The target is a bacterial SprT-like domain-containing protein.

Target sequence: MNIKRILERITGCSISITYTDNRVNIISFTRKKGHISLRLQRIFMDAPLDVVQEIGQLLKNPGRKTPLINEYFKKNRWRIRKKARLTGRIEPVGRVYNLKRLFDRLNREYFSGQLDTIVTWGRRSPRRAVRKRTLGSYNAETRTIRINPILDSPGVPSYFIEYVLYHEMLHAYLGIKKDHRGRMRAHTPRFRELERRFRHYNKAVEWEKRLQSR

Starting minibinder sequence: SFKELKEKGRELYKKYQEDPSVFEELKKVFEELLKEYEKRGKDEDVEFSLIADPENGDLFAFIID

Predicted structure:
Amino acid sequence: MNIKRILERITGCSISITYTDNRVNIISFTRKKGHISLRLQRIFMDAPLDVVQEIGQLLKNPGRKTPLINEYFKKNRWRIRKKARLTGRIEPVGRVYNLKRLFDRLNREYFSGQLDTIVTWGRRSPRRAVRKRTLGSYNAETRTIRINPILDSPGVPSYFIEYVLYHEMLHAYLGIKKDHRGRMRAHTPRFRELERRFRHYNKAVEWEKRLQSR
Amino acid sequence: SFKELKEKGRELYKKYQEDPSVFEELKKVFEELLKEYEKRGKDEDVEFSLIADPENGDLFAFIID
Repeated sequence: MNIKRILERITGCSISITYTDNRVNIISFTRKKGHISLRLQRIFMDAPLDVVQEIGQLLKNPGRKTPLINEYFKKNRWRIRKKARLTGRIEPVGRVYNLKRLFDRLNREYFSGQLDTIVTWGRRSPRRAVRKRTLGSYNAETRTIRINPILDSPGVPSYFIEYVLYHEMLHAYLGIKKDHRGRMRAHTPRFRELERRFRHYNKAVEWEKRLQSR
Repeated sequence: SFKELKEKGRELYKKYQEDPSVFEELKKVFEELLKEYEKRGKDEDVEFSLIADPENGDLFAFIID
């Protein structure tokens, strides 16, 4: 379903949609000169046609009643609570690096500003020495990127943080699909092609090799 | 005035986030704002929102800045 086109047809306006995770302000919009800027809670991405049509009528007449939207929200608000619980603590500003600033720049540069993922420093696991440490991860259910705080150090060059972050952004961009066992398929040929397009790919790979040889 | 109504709505919306008991007053302000918005040709720079009641999940339309 193409929600944007449906709403444009109903309203006669051009529409930009920003998906949000706001638990209180569920739908909001402004209208200027034939354009509507719509903020839409992410649970409405899966809404049935009748609910989407009611959103269109709301955009035309903000005072109208919204029984279908209300019913859909009540049936699906558990998804908002679950995502909040699974997402956990969000702390994008580190001691050395601001992940949000880096994310926004990479998003503009490589993804046309289209990614709407949460980015945060991860939690250290001090009592478990792990032989293999992941430097970053992407959780598709919560749309959250976590970066290992070991990288939040003046000794780590910014292009390496960016490489790790870009790698996880590719998971979000390509929409990792689950196999029949519910496992994510991560590294397709397309993924590898896009990974090598990162401006500092070679330097980042060389940096990683030197880090691991110690 | 429309400006005054918007400011009152903004204040009540902030209070509503901490204290749901102001909800009925917020609804009344929204009804007044909607009437004034419609009189002014619907091209005013306002943001319309559906806001969730934290207790029961009901959604209500409001104007906020």

All structures and outcomes here are computed predictions that no experiment has verified.

How is predicted binding affected by the binder mutations p.Val46Asp/p.Glu47Pro/p.Leu50Phe? Negatively. The starting design remains the template, meaning the best so far. Its first strand pairs with a target strand, with Glu47 hydrogen-bonding to target Ser28 and Leu50 resting against target Ile27 and Leu58. The variant has no reliable placement. Proline may disrupt the strand, but any of the mutations could be responsible.

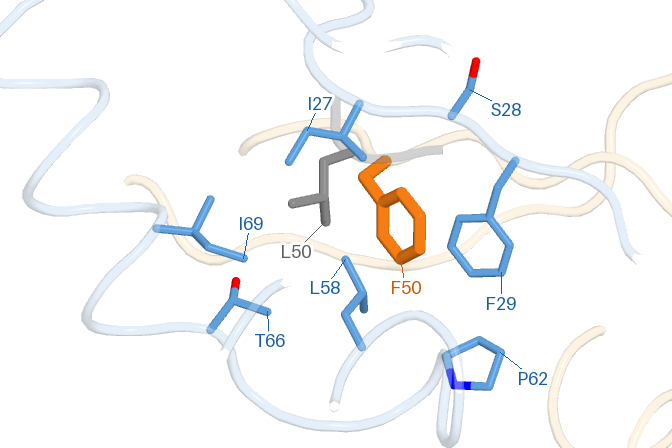
The p.Leu50Phe mutation, overlaid on the earlier design's pose near target Ile27, Phe29 and Leu58, with the old side chain gray, the new one orange and the target blue. These views use one predicted model apiece and draw its polar contacts as dashes; the text follows the consensus of the predictions, so the two can differ.

Is the p.Leu34Val/p.Glu44Asn/p.Phe48Leu/p.Leu59Ala design predicted to bind more tightly than the template? No; binding is weaker, and its position is uncertain. In the template, Leu34 meets target Gly63, Phe48 covers target Phe29 and Pro62, and Leu59 nestles among target Ile26, Ile69, Asn70 and Phe73. Shrinking these side chains together plausibly buries too little nonpolar surface.

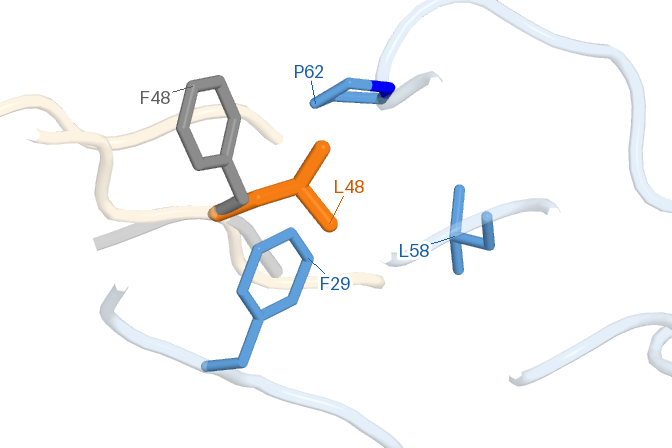
The p.Phe48Leu mutation beside target Phe29, Leu58 and Pro62.

How does p.Asp53Glu affect the computed thermodynamic favourability of binding? Hardly at all, so the template stays. Either acid only grazes target Arg77, and the extra length gains no salt bridge.

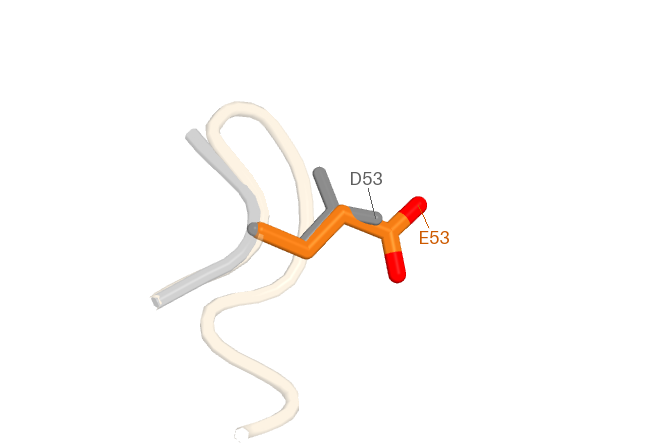
The p.Asp53Glu mutation, with no target residue near enough to draw.

What does p.Tyr13Phe/p.Ile51Val/p.Asp53Asn do to predicted binding? Very little, and the template is kept. Binder Phe13 settles against target Val24, and position 51 shifts its contact from target Asn25 to Val24. Binder Pro54 gains a backbone hydrogen bond to target Arg77, while Leu59 loses target Ile69. Gains and losses may cancel.

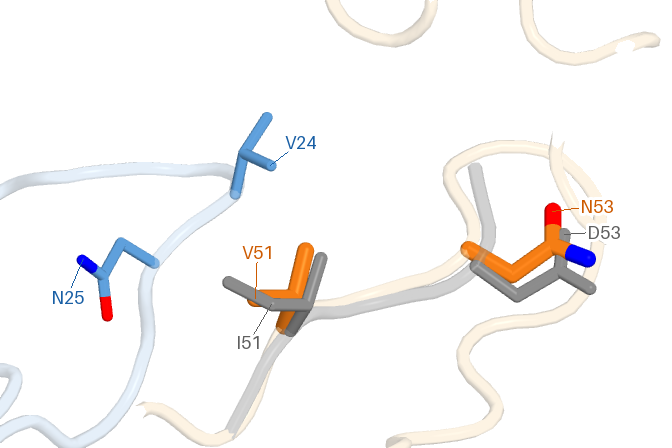
The p.Ile51Val/p.Asp53Asn mutations with target Val24 and Asn25.

Is p.Glu47Gly/p.Phe48Tyr/p.Asp58Asn expected to tighten binding? No; it weakens, and the design cannot be placed with confidence. Glycine removes the side chain that meets target Ser28 and Thr30, tyrosine adds a hydroxyl at a nonpolar contact, and asparagine lacks the charge for the salt bridge to target Lys74. Their separate costs are unknown.

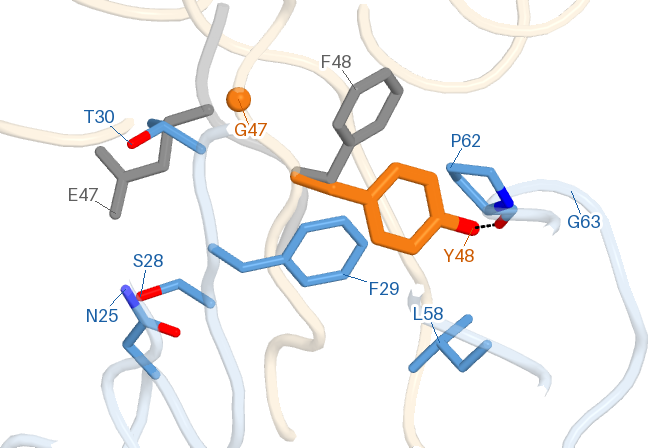
The p.Phe48Tyr/p.Glu47Gly mutations near target Ser28, Phe29, Thr30 and Pro62.

How does the modelled favourability of binding respond to p.Gln17Leu/p.Glu38Phe/p.Pro54Leu/p.Asp65Asn? It rises greatly, and this design becomes the template. Binder Leu17 and Leu54 both reach target Val24, joined by Tyr13, and Leu54 makes a backbone hydrogen bond to target Arg77. Binder Phe38 brushes target Gly63, while Asn65 has no lasting contact. Enclosing the valine in nonpolar side chains may explain the gain, which comes despite binder Asp45 losing its salt bridge to target Lys32.

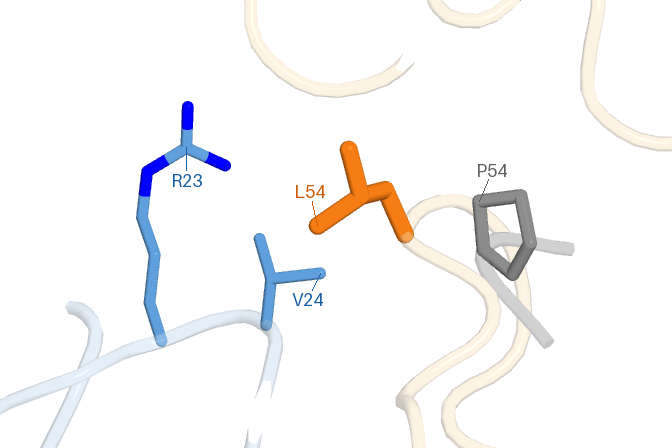
The p.Pro54Leu mutation next to target Arg23 and Val24.

How is predicted binding affected by p.Leu17Gln/p.Phe38Leu/p.Leu50Tyr/p.Leu54Pro? Negatively, so the template stands. Binder Tyr50 keeps the strand pairing, reaches target Phe29 and hydrogen-bonds to the backbone of target Pro62. However, binder positions 17 and 54 largely release target Val24, and Ala52 loses its backbone bond to it. Loosening this end of the interface probably outweighs the tyrosine's new contacts.

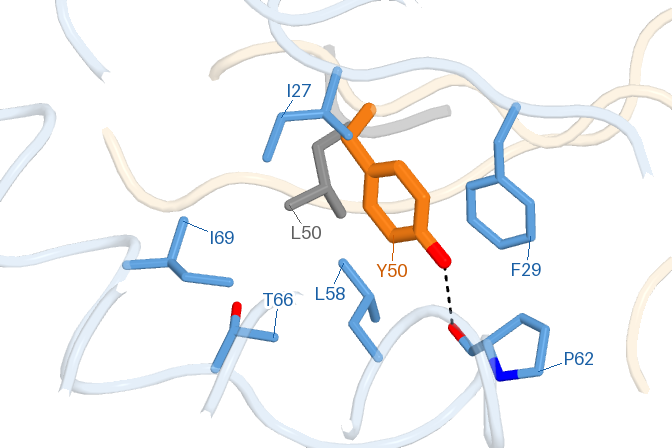
The p.Leu50Tyr mutation among target Ile27, Phe29, Leu58 and Pro62.

Does the p.Tyr16Phe/p.Leu17Phe/p.Phe38Tyr/p.Asp45Glu design bind more tightly in the model? No; it binds far more weakly and is set aside. Binder Glu45 forms a salt bridge with target Lys32, and Tyr38 hydrogen-bonds to target Asn61. Binder Phe17 still meets target Val24, but positions 13 and 16 no longer do. The new polar contacts seem a poor exchange for that cluster.

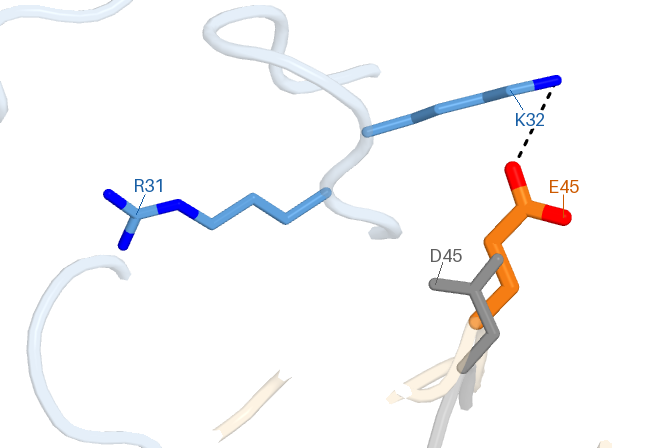
The p.Asp45Glu mutation beside target Arg31 and Lys32.

What happens to the computed favourability of binding with p.Glu7Lys/p.Ile51Val/p.Ile64Leu? It goes up, making this the new template. The contacts do not explain why. Binder position 7 stays clear of the target, position 64 only skims target Asn25 before and after, and Val51 touches target Val24 and Asn25 less than isoleucine does.

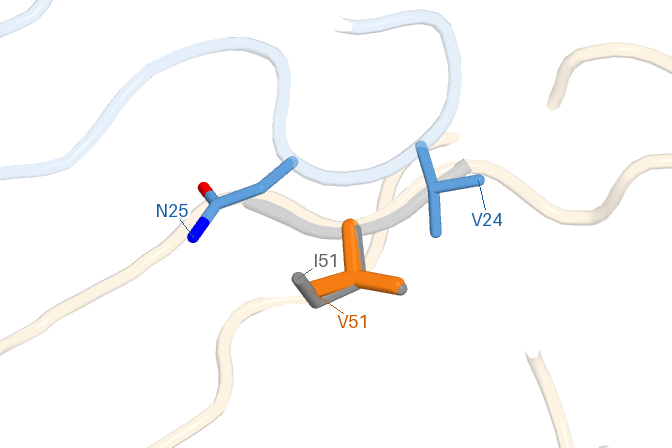
The p.Ile51Val mutation near target Val24 and Asn25.

Is predicted binding affected by the reversal p.Val51Ile? It isn't, really, and the template keeps valine. Isoleucine regains target Asn25, while binder Phe38 slips away from target Gly63. Either branched side chain serves, suggesting that the preceding gain comes from binder Lys7, Leu64 or both.

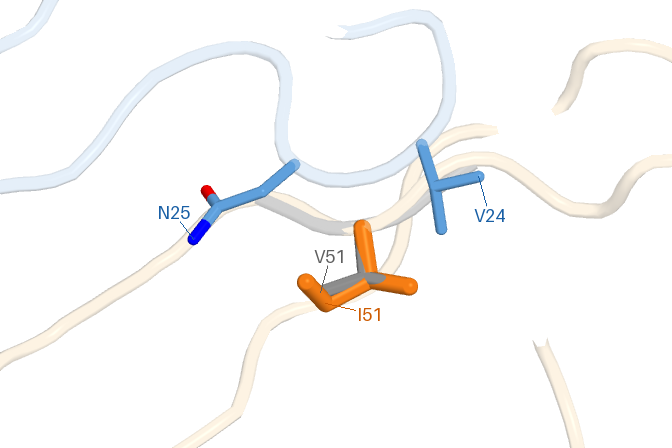
The p.Val51Ile mutation near target Val24 and Asn25.

Is the p.Leu50Phe/p.Ala52Ile/p.Asp53Glu design expected to hold the target more tightly? No; binding is much weaker, with no dependable placement, and the template is unchanged. Binder Ala52 normally fits against target Val24, Ile26 and Phe73, where isoleucine may be too bulky. Phenylalanine at binder position 50 is also suspect, although tyrosine fits there. The Glu53 mutation is neutral alone in the starting design.

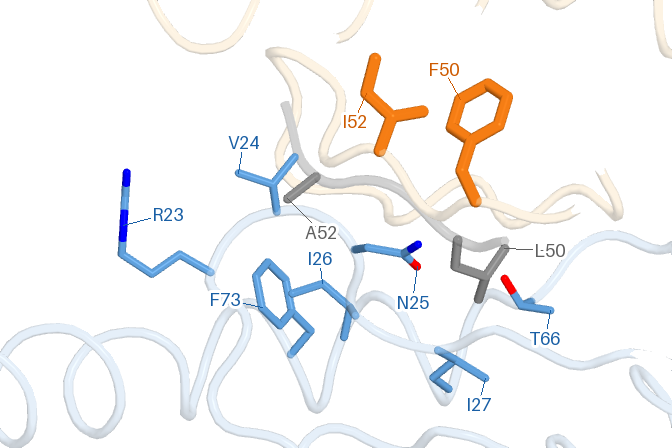
The p.Leu50Phe/p.Ala52Ile mutations, overlaid on the earlier design's pose near target Val24, Ile26, Ile27 and Phe73.

How does p.Leu54Pro alone change the predicted favourability of binding? It goes down, so leucine stays. The backbone hydrogen bond to target Arg77 gives way to a glancing contact. Binder Pro54 makes such a bond in an earlier design, so the cost may lie in loop shape or in losing leucine's reach toward target Val24.

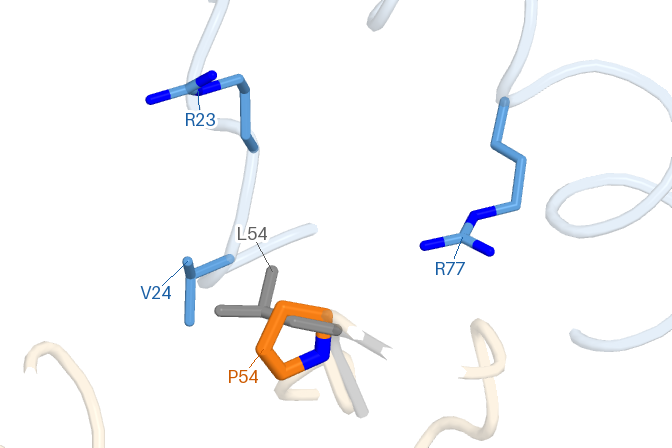
The p.Leu54Pro mutation with target Arg23, Val24 and Arg77.

What does p.Phe38Leu/p.Leu50Val/p.Asn56Phe do to modelled binding? It weakens it greatly, and the template holds. Binder Val50 keeps its backbone bonds and its contact with target Ile27 but falls short of target Leu58. Binder Leu38 loses target Gly63, and Phe56, like asparagine, only skirts target Lys74 and Arg77. The shorter side chains likely leave gaps.

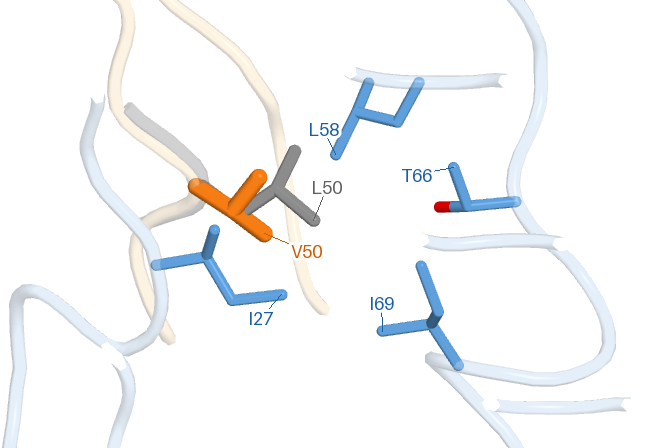
The p.Leu50Val mutation facing target Ile27, Leu58, Thr66 and Ile69.

Is tighter binding predicted for p.Leu17Phe/p.Glu47Ser/p.Leu64Asn? No; it is far weaker, and the design is dropped. With its placement uncertain, the cause is unclear. Phenylalanine may crowd the cluster around target Val24, serine may be too short to replace glutamate against target Ser28 and Thr30, and asparagine may destabilise the binder's second strand.

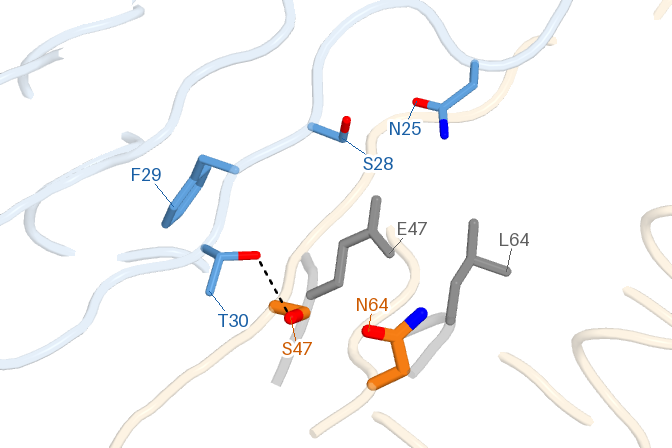
The p.Glu47Ser/p.Leu64Asn mutations near target Asn25, Ser28 and Thr30.

How is the computed favourability of binding affected by p.Asp43Lys? It goes up, and the mutation is kept. This binder loop position, previously free of the target, now makes a backbone hydrogen bond to target Arg31, as does Glu44. Binder Val46 pairs backbone to backbone with Arg31 and leans on target Phe29. The lysine forms no salt bridge, so it probably helps the loop adopt a shape that extends the strand pairing.

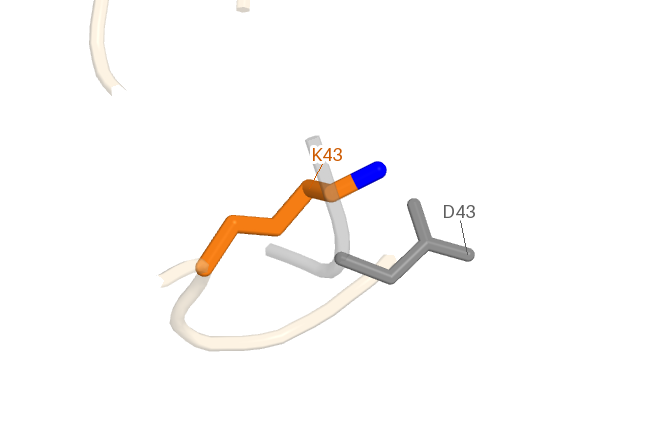
The p.Asp43Lys mutation, with the old binder overlaid on the new pose and no target residue near enough to draw.

Which design is best overall? This last one, which has a confidently modelled interface and is predicted to bind far better than the start. It carries p.Glu7Lys/p.Gln17Leu/p.Glu38Phe/p.Asp43Lys/p.Ile51Val/p.Pro54Leu/p.Ile64Leu/p.Asp65Asn.

Final sequence: SFKELKKKGRELYKKYLEDPSVFEELKKVFEELLKEYFKRGKKEDVEFSLVADLENGDLFAFILN

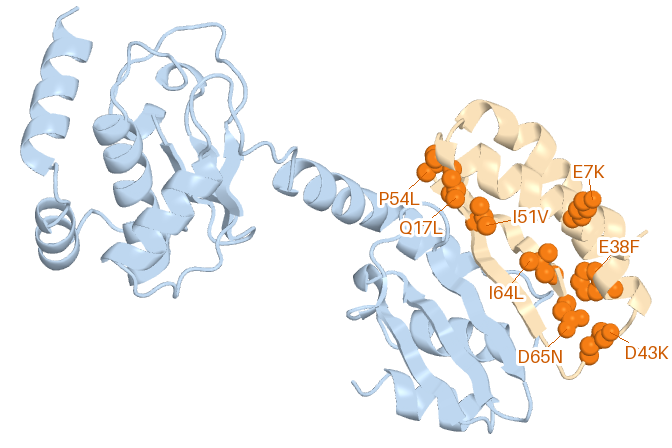
The whole final complex, with the target pale blue, the binder pale orange and side chains that differ from the start as orange spheres.

What does this target want from a binder? The predictions favour a strand whose positions 46, 48, 50 and 52 pair with the target backbone between Val24 and Arg31, preceded by a loop with Lys43. Its side chains are nonpolar and closely fitted: Phe48 on target Phe29 and Pro62, Leu50 on target Ile27 and Leu58, and small Ala52 beside Leu59 on target Ile26 and Phe73. Binder Tyr13, Tyr16, Leu17 and Leu54 surround target Val24, Phe38 covers target Gly63, and Asp58 complements target Lys74. Binder positions 51 and 53 tolerate conservative changes.

The predictions argue against proline at binder position 54. Less certainly, since these mutations come in groups, they disfavour resizing binder residues 17, 38, 48, 50, 52 or 59, shortening Glu47, and trading nonpolar contacts for polar bonds at the rim.